Q: The target is a putative acetyltransferase, or perhaps one domain of it. Its sequence is: MEVIHDKVNNRFVINIDGLDSFVEYSLNEKEMNLYHTYTPPQLRGKGLAEKVVLSAIEYAKENSLKVIPSCSYVAVFMQRHPEYSELLK
The binder is a nanobody, with residues numbered sequentially along its chain. The starting design is: EVQLVESGGGLVQAGGFLRLSCELRGSVSSTDGYAWFRQAPGKEREFVAGMSDKTYYKEFVKGRFTISRDNAKSTVYLQMSSLKPEDTAIYFCARWALELIGGSLKLGRYWGRGTQVTVSS

Predicted complex (target, then binder):
């Protein structure tokens, strides 16, 4: 399972059997706002939301972007991972 | 409201030991995340160590510093050993907590005032 950075739709996505698990973002100068996370019920319990969010966070780190954890999943992720706190706006 | 009060800083010789304490005052959740940051003069504040369900360390302190928590005392510690002059900085305790504000879950970030650590050669 590989996370794809879909720059056309501003999301990090994993597709399995035609179903998408993803995190969506908006980008404003040097800020990446992670505002919506979705995993289809059929794909739940496989850690896919964590994988797409982690990929987005690593992209922000590599590109010197600040992260705005607007959706609740990303807020929980950032709270559980203080090592990424340098990225918070 | 949770307050963070650091203590345990001071002057120490290179190679020495210090234990920093971060007392958590107020209502805290067992799921809160904690970290230590440091800021040397003229530099940006940088992550040192953090904990949630796991511990995390920056490479420059790995094997020398240990983060821990004593839930009975509501205190987070940073045990520092093999201290070097380049470890000289103000050390800050940080807490990340989820707060329900207006029906929305938000991430709050809280800082202590810092404690000075000075390592002489």
């Amino acid at each position: 399972m590989e996370v794809i950075h879909d720059k056309v739709n501003n999301r990090f996505v994993i597709n399995i059997d035609g179903l998408d698990s993803f995190v969506e973002y908006s980008l404003n100068e040097k800020e990446m706002n992670l505002y919506h996370t979705y995993t289809p019920p059929q794909l739940r319990g496989k850690g896919l939301a964590e994988k797409v969010v982690l990929s987005a966070i690593e992209y922000a780190k590599e590109n010197s972007l600040k992260v705005i954890p607007s959706c609740s999943y990303v807020a929980v992720f950032m709270q559980r991972h203080p090592e990424y706190s340098e990225l918070l706006k | 409201e949770v307050q963070l009060v650091e203590s345990g800083g001071g002057l120490v010789q290179a190679g020495g030991f210090l234990r920093l304490s971060c007392e958590l005052r107020g209502s805290v959740s067992s799921t809160d995340g904690y970290a230590w940051f440091r800021q040397a003069p003229g530099k940006e504040r940088e992550f040192v160590a953090g904990m949630s369900d796991k511990t995390y360390y920056k490479e420059f302190v790995k094997g020398r510093f240990t983060i821990s928590r004593d839930n009975a005392k509501s205190t987070v510690y940073l045990q520092m050993s093999s201290l070097k002059p380049e470890d000289t900085a103000i050390y800050f305790c940080a807490r990340w907590a989820l707060e329900l504000i207006g029906g929305s879950l938000k991430l709050g970030r809280y800082w202590g005032r810092g404690t000075q650590v000075t390592v002489s050669s």
How does it sit on the target?

A: Mostly through its third loop, CDR3. There L98 packs on the target's A75, V76 and Q79, L107 reaches A75, M78, Q79 and L88, L105 rests on S72, and W96 covers Q79, S85 and L88. The side chain of R109 hydrogen-bonds to the backbone of the target's S85. In CDR2, the binder's D53 forms a salt bridge with the target's R80, S52 bonds to R80's backbone, and Y56 packs on E83. Framework residue F47 lies against P82, E83 and E86. All of this, poses and outcomes alike, is computed from predicted structures and judged at the interface; nothing here is measured.

Q: Take L98Y, in the middle of CDR3. Is it harmful or helpful to the complex with the target?

A: Harmful, by a large predicted margin, so the starting design remains the working design. L98 packs on the target's A75, V76 and Q79; with Y98 the model no longer settles on a reliable placement. Tyrosine is larger than leucine and carries a polar hydroxyl, which probably suits this largely nonpolar patch less well.

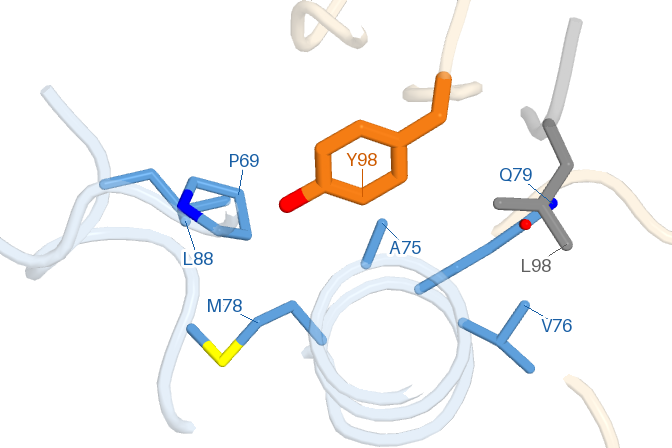
L98Y in close-up, with the old side chain gray, the new one orange and target residues P69, A75, V76, M78, Q79 and L88 blue. Here and below, any dashes link polar atoms that lie close in one sampled model; only those that persist from model to model count as bonds in the text.

Q: The next mutant is T31S+L105N, one change in CDR1 and one in CDR3. Does it hurt the binder's binding?

A: Yes, it is predicted to hurt binding, and the working design stays. T31 bonds to the target's Q79 through its backbone, and L105 packs on S72. Neither contact can be read with confidence in the mutant. Asparagine swaps a greasy side chain for a polar one, a possible cause, but the two changes aren't separated.

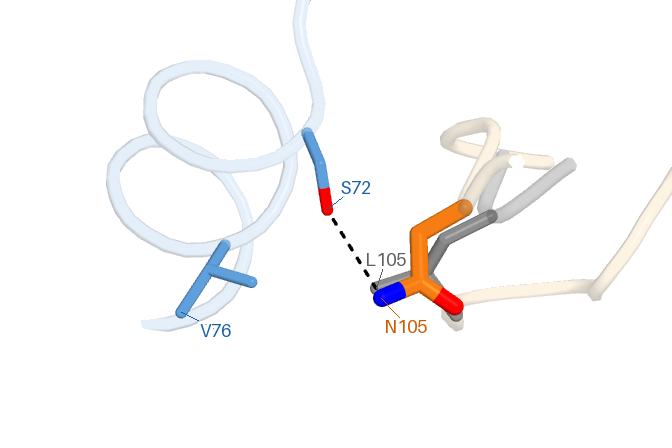
The L105N change, with target residues S72 and V76.

Q: Say what L105I+L107G, both in CDR3, does to the interaction with the target.

A: It loosens it greatly, according to the prediction, and isn't carried forward. L105 packs on the target's S72, while L107 covers A75, M78, Q79 and L88. The mutant has no dependable pose. Glycine has no side chain to fill L107's place, whereas isoleucine is about leucine's size, so the glycine is the likelier suspect, though the pair can't prove it.

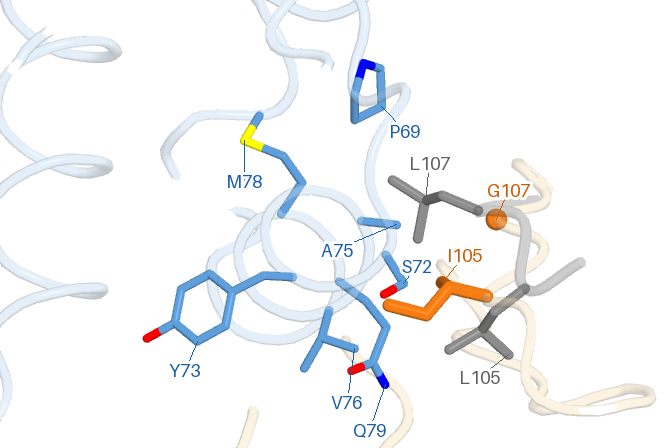
L105I and L107G, laid onto the earlier design's pose, with target residues P69, S72, Y73, A75, V76, M78 and Q79.

Q: Does Y34E+L98P, in CDR1 and CDR3, tend to improve or spoil binding to the target?

A: It tends to spoil it, with a large predicted loss, so the working design is unchanged. Y34 only grazes the target's P82, but L98 packs on A75, V76 and Q79. Neither new residue can be placed reliably. Proline restricts the backbone and may disturb the loop, while glutamate adds a negative charge; their shares can't be divided.

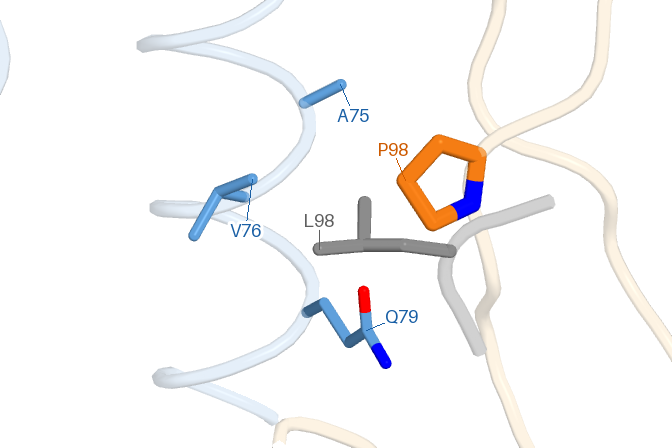
The L98P change, with target residues A75, V76 and Q79.

Q: Is Y34R+L105A, again pairing CDR1 with CDR3, a favourable change for binding the target?

A: No, unfavourable: the mutant is predicted to be worse, and is dropped. Y34 makes only slight contact with the target's P82, and L105 packs on S72. The mutant's pose is too uncertain to show what replaces them. Alanine offers less nonpolar surface than leucine, which may contribute, but the arginine can't be ruled out.

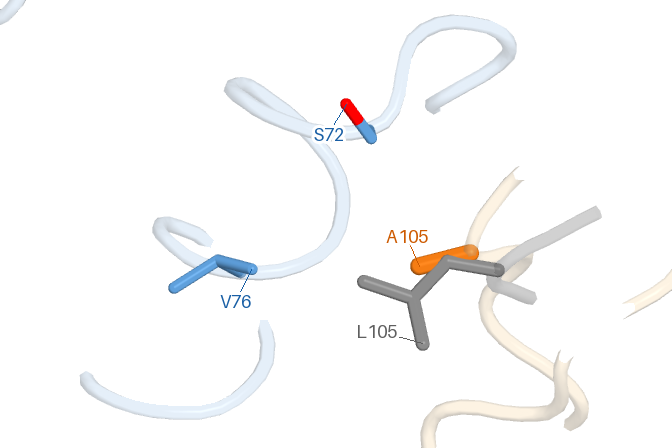
The L105A change, with target residues S72 and V76.

Q: Now G33A, a single change in CDR1. Is this mutant going to bind the target worse?

A: No, much better, by prediction, and it becomes the working design. G33 has only marginal contact with the target's Q79 and P82; A33 packs properly on Q79. The added methyl probably supplies a little useful nonpolar surface. Elsewhere, Y56 now also packs on P82, L105's backbone bonds to S72, and R109's side-chain bond moves from the backbone of S85 to that of K89. W96 gives up its packing on Q79.

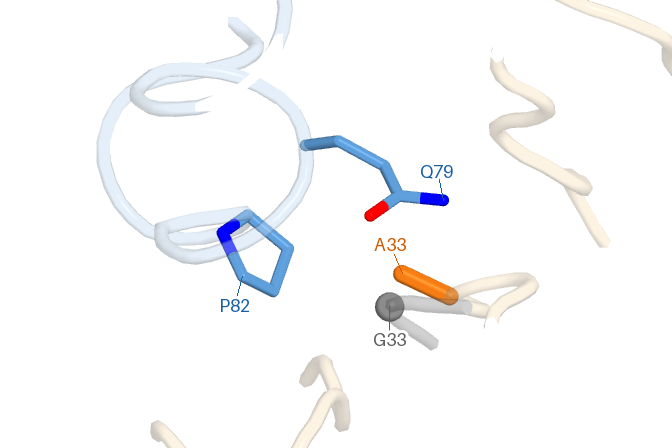
G33A, with target residues Q79 and P82.

Q: On that new working design, is L105T harmful or helpful to the complex?

A: Neither; the prediction is roughly neutral, and L105 is kept. Both residues pack on the target's S72 and bond to it through their backbone. That bond doesn't depend on a particular side chain, which may be why threonine, smaller and more polar, is tolerated.

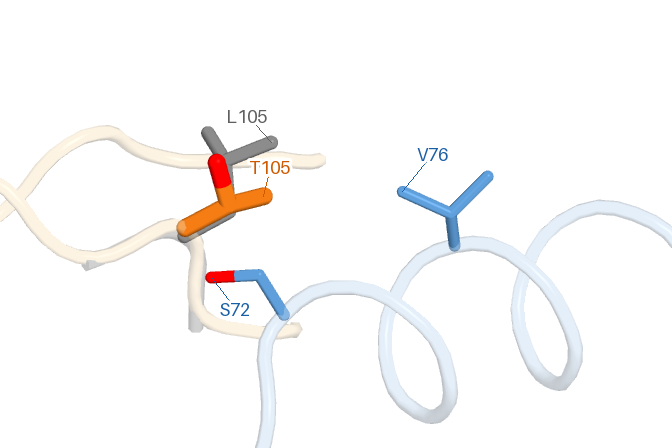
L105T, with target residues S72 and V76.

Q: Next door in CDR3 is S104A. Does it hurt the binder's binding?

A: No, predicted binding is essentially unchanged, and S104 stays in the working design. Serine and alanine alike lie at the fringe of the target's S72. The hydroxyl that alanine lacks seems to have been doing little here.

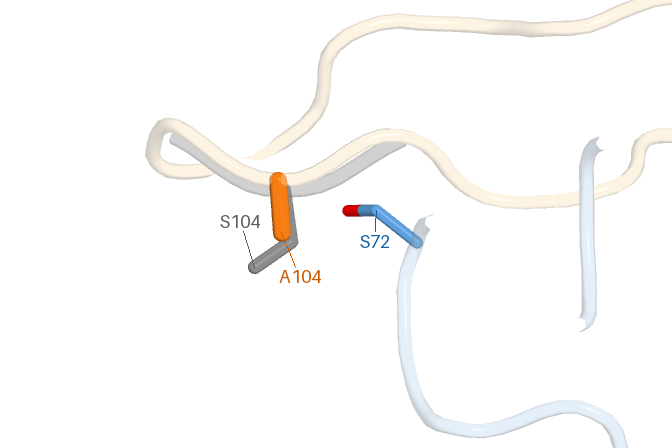
S104A, with target residue S72.

Q: Say what S104Y+L105G, two neighbouring changes in CDR3, does to the interaction.

A: It loosens it severely in the prediction, and the working design stands. S104 hardly meets the target, but L105 packs on S72 and bonds to it through its backbone. In the mutant no trustworthy pose remains. Tyrosine adds bulk where there was little, and glycine removes a side chain and makes the loop more flexible; either could be responsible.

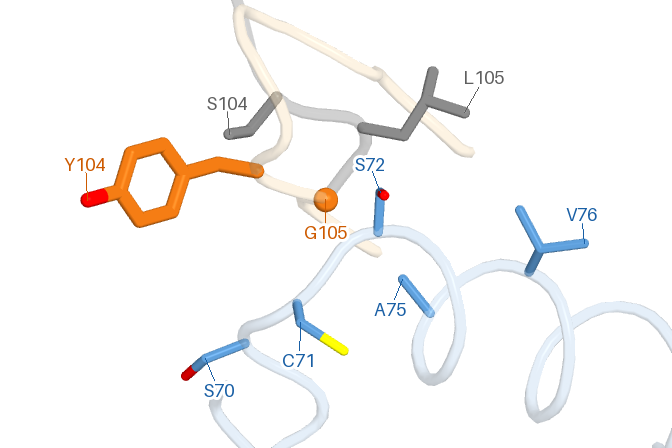
S104Y and L105G, with target residues S70, C71, S72, A75 and V76.

Q: Towards the end of CDR3, does R109K tend to improve or spoil binding?

A: It tends to improve it, the model expects, so K109 enters the working design. Both side chains pack on the target's L88 and hydrogen-bond to the backbone of K89. The positive charge and the main contacts survive, so they don't explain the gain. Around them, S52 picks up packing on P82 while L105 loses its packing on S72.

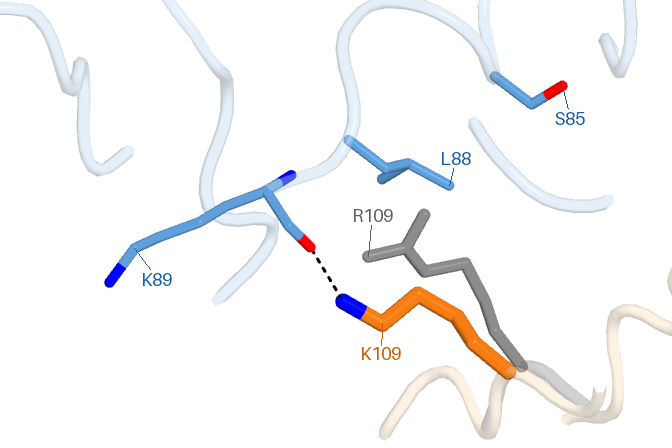
R109K, with target residues S85, L88 and K89.

Q: Is D53A, in CDR2, a favourable change for binding the target?

A: No, very unfavourable by prediction, and D53 is retained. The aspartate forms a salt bridge with the target's R80; A53 has no steady contact with the target. Alanine can't offer a negative charge to that arginine, which is the likely reason for the loss.

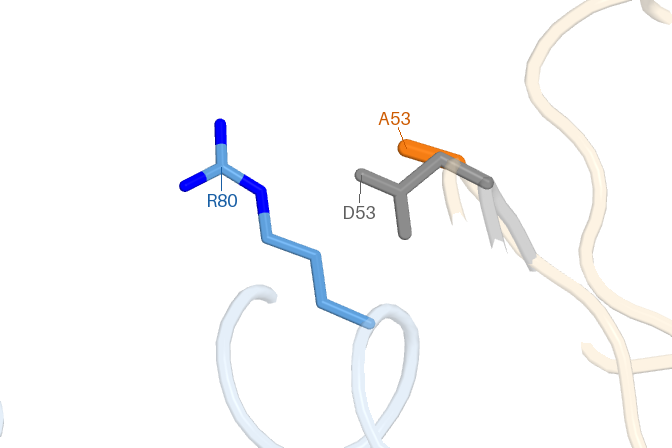
D53A, with target residue R80.

Q: Also in CDR2, is the Y56F mutant going to bind the target worse?

A: No, about equally, as far as the prediction shows, so Y56 remains. Either aromatic ring packs on the target's P82 and E83, and the tyrosine's hydroxyl appears dispensable. The predicted pose shifts a little: L105 regains packing on S72, while S52 loses P82 and D53's bridge to R80 is absent. That bridge, then, isn't a fixed feature of every well-ranked pose.

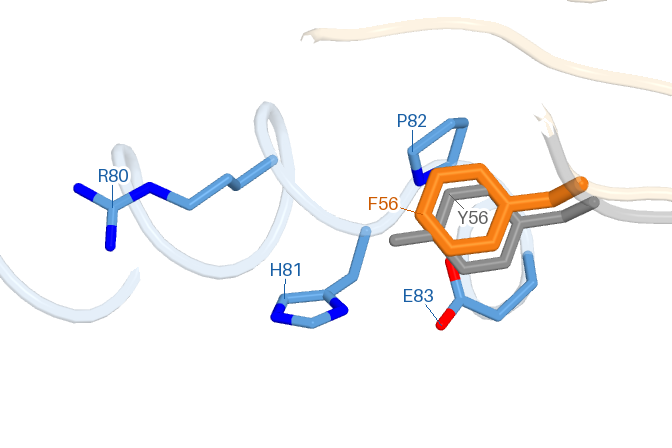
Y56F, with target residues R80, H81, P82 and E83.

Q: Is D32N, in CDR1, harmful or helpful to the complex?

A: Harmful, with a large predicted drop, and the working design keeps D32. The aspartate scarcely meets the target's Q79, whereas N32 bonds to it through its backbone. W96 loses its own backbone bond to Q79 in turn. That trade looks too even to account for such a drop; the lost negative charge may matter, but the contacts don't show how.

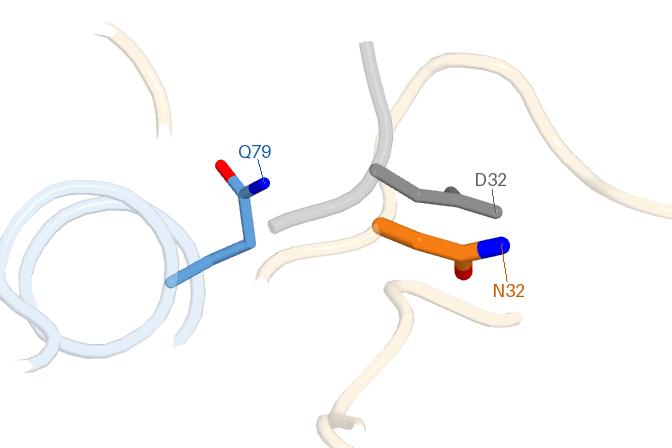
D32N, with target residue Q79.

Q: Does W96L+K109R, two changes in CDR3, hurt the binder's binding?

A: No, it is predicted to help, and both changes join the working design. L96 keeps what W96 had: a backbone bond to the target's Q79 and packing on P82 and S85. R109 still packs on L88, but its side chain now bonds to the backbones of S85, L88 and K89, where K109 reached only K89. Arginine has more hydrogen-bonding groups than lysine, a plausible source of the gain, though the leucine may share it. L105 and L107 also gain packing, on S72 and on A75 and M78, while L107 loses P69 and S52 loses P82.

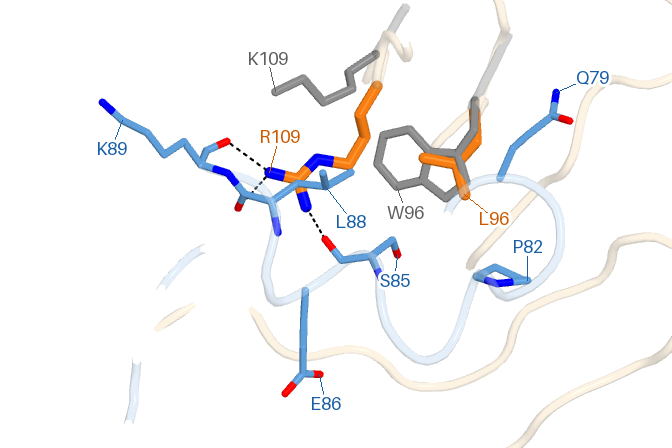
W96L and K109R, with target residues Q79, P82, S85, E86, L88 and K89.

Q: Say what L107Y, in CDR3, does to the interaction.

A: It loosens it, on the model's evidence, so L107 stays. Y107 keeps the leucine's packing on the target's A75, M78, Q79 and L88, and adds P69. The losses are around it: A33 no longer packs on Q79, L105 leaves S72, and R109 drops its bond to K89's backbone. The larger side chain probably disturbs its neighbours.

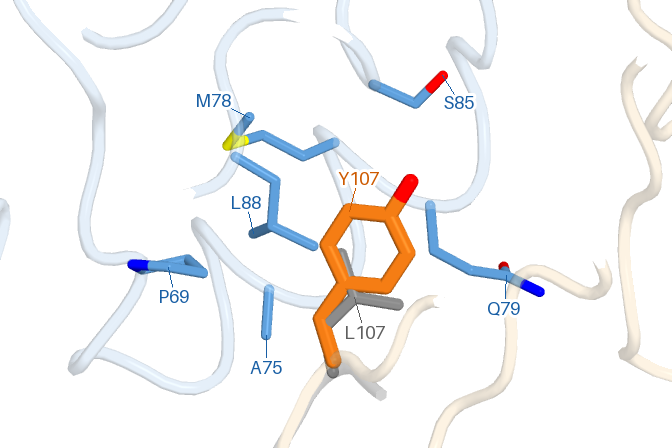
L107Y, with target residues P69, A75, M78, Q79, S85 and L88.

Q: Does L105I on its own tend to improve or spoil binding?

A: It seems to do neither in the prediction, and the working design is unchanged. I105 packs on the target's S72 and bonds to it through its backbone, just as L105 does. The two side chains are similar in size and equally nonpolar, which fits the result.

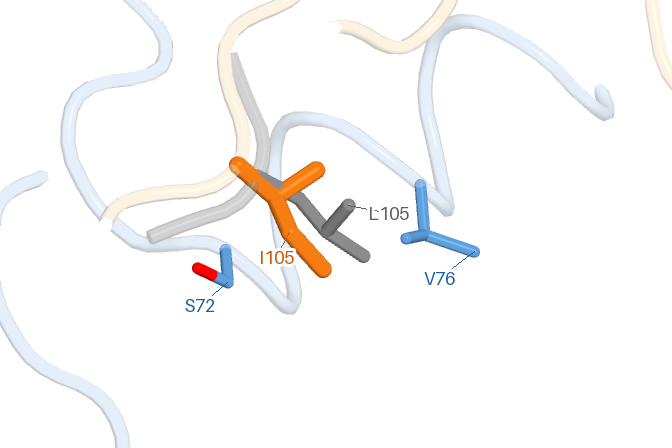
L105I, with target residues S72 and V76.

Q: Is Y56K+S104T, in CDR2 and CDR3, a favourable change for binding the target?

A: No, unfavourable in the prediction, and it goes no further. K56 gains a salt bridge with the target's E83 and a hydrogen bond to H81, but gives up the packing on P82. Nearby, the binder's K58 loses its salt bridge with E86 and ends up near the target's K61, a like charge. T104 still makes only light contact, at S70 and S72. The new lysine's charge may be upsetting K58, though the changes come as a pair.

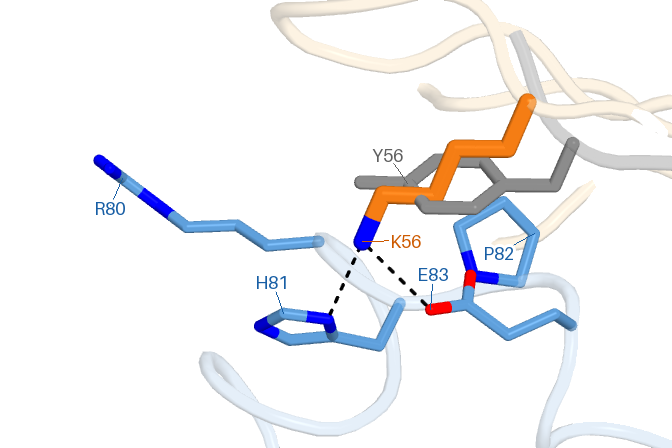
The Y56K change, with target residues R80, H81, P82 and E83.

Q: Is the L105T+L107Y mutant, both changes in CDR3, going to bind the target worse?

A: Yes, worse, by prediction, and both leucines stay. T105 keeps its packing and backbone bond at the target's S72. Y107 covers A75, M78, Q79 and L88 and adds P69, yet A33 loses Q79 and R109 loses its bond to K89's backbone. The tyrosine's bulk is the likelier problem, since the threonine keeps its contacts.

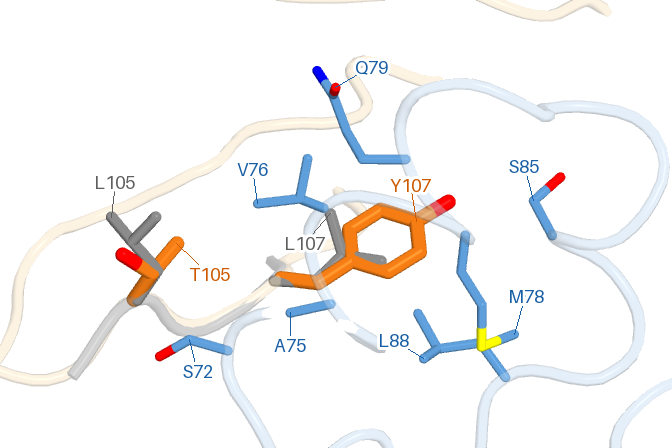
L105T and L107Y, with target residues S72, A75, V76, M78, Q79, S85 and L88.

Q: Back in CDR1, is A33Q harmful or helpful to the complex?

A: Harmful, the model suggests, and A33 is kept. Q33 still packs on the target's Q79, but R109 loses its side-chain bond to K89's backbone. Glutamine is longer and more polar than alanine, and may fit less neatly in this spot.

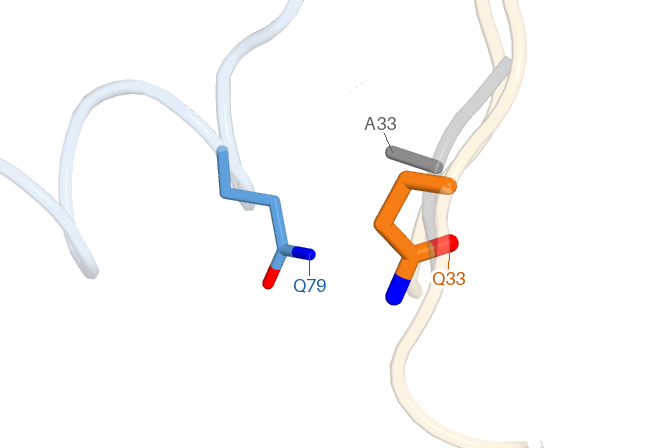
A33Q, with target residue Q79.

Q: Which design is the overall best, and how does it differ from the start?

A: It is the W96L+K109R mutant, built on G33A and R109K. Since position 109 went to lysine and back to arginine, only A33 and L96 differ from the start. It is predicted to be far better than the starting design, with a confident interface, though real binding remains unknown. Its sequence is: EVQLVESGGGLVQAGGFLRLSCELRGSVSSTDAYAWFRQAPGKEREFVAGMSDKTYYKEFVKGRFTISRDNAKSTVYLQMSSLKPEDTAIYFCARLALELIGGSLKLGRYWGRGTQVTVSS

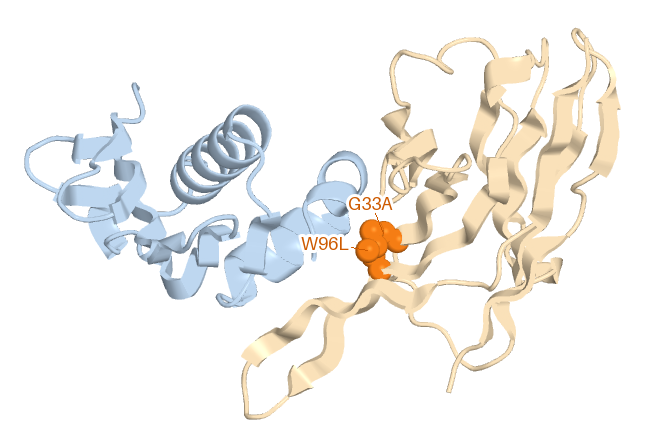
The whole final complex, target pale blue and binder pale orange, with the side chains that differ from the start as orange spheres.

Q: What does this target want from a binder?

A: The predictions favor a nonpolar CDR3 against the helix around the target's A75, V76, M78 and Q79. Leucine is the best choice tried at 98 and 107: tyrosine did worse at both, and proline at 98 and glycine at 107 appeared only in losing pairs. Position 105 is more forgiving, accepting leucine, isoleucine or threonine beside S72. Position 96 takes tryptophan or leucine, position 33 wants a small alanine against Q79, and position 109 wants a positive side chain that can reach the backbone near L88 and K89.

In CDR2, keep an aromatic ring at 56 over P82 and E83, and an aspartate at 53 near R80, even though their salt bridge comes and goes between poses. Keep D32 too, though its role is unexplained. What to avoid is extra bulk at 107 or 33, and the loss of the negative charge at 53 or 32. A new contact isn't proof of a better design: Y107 and N32 each gained one and still ranked lower.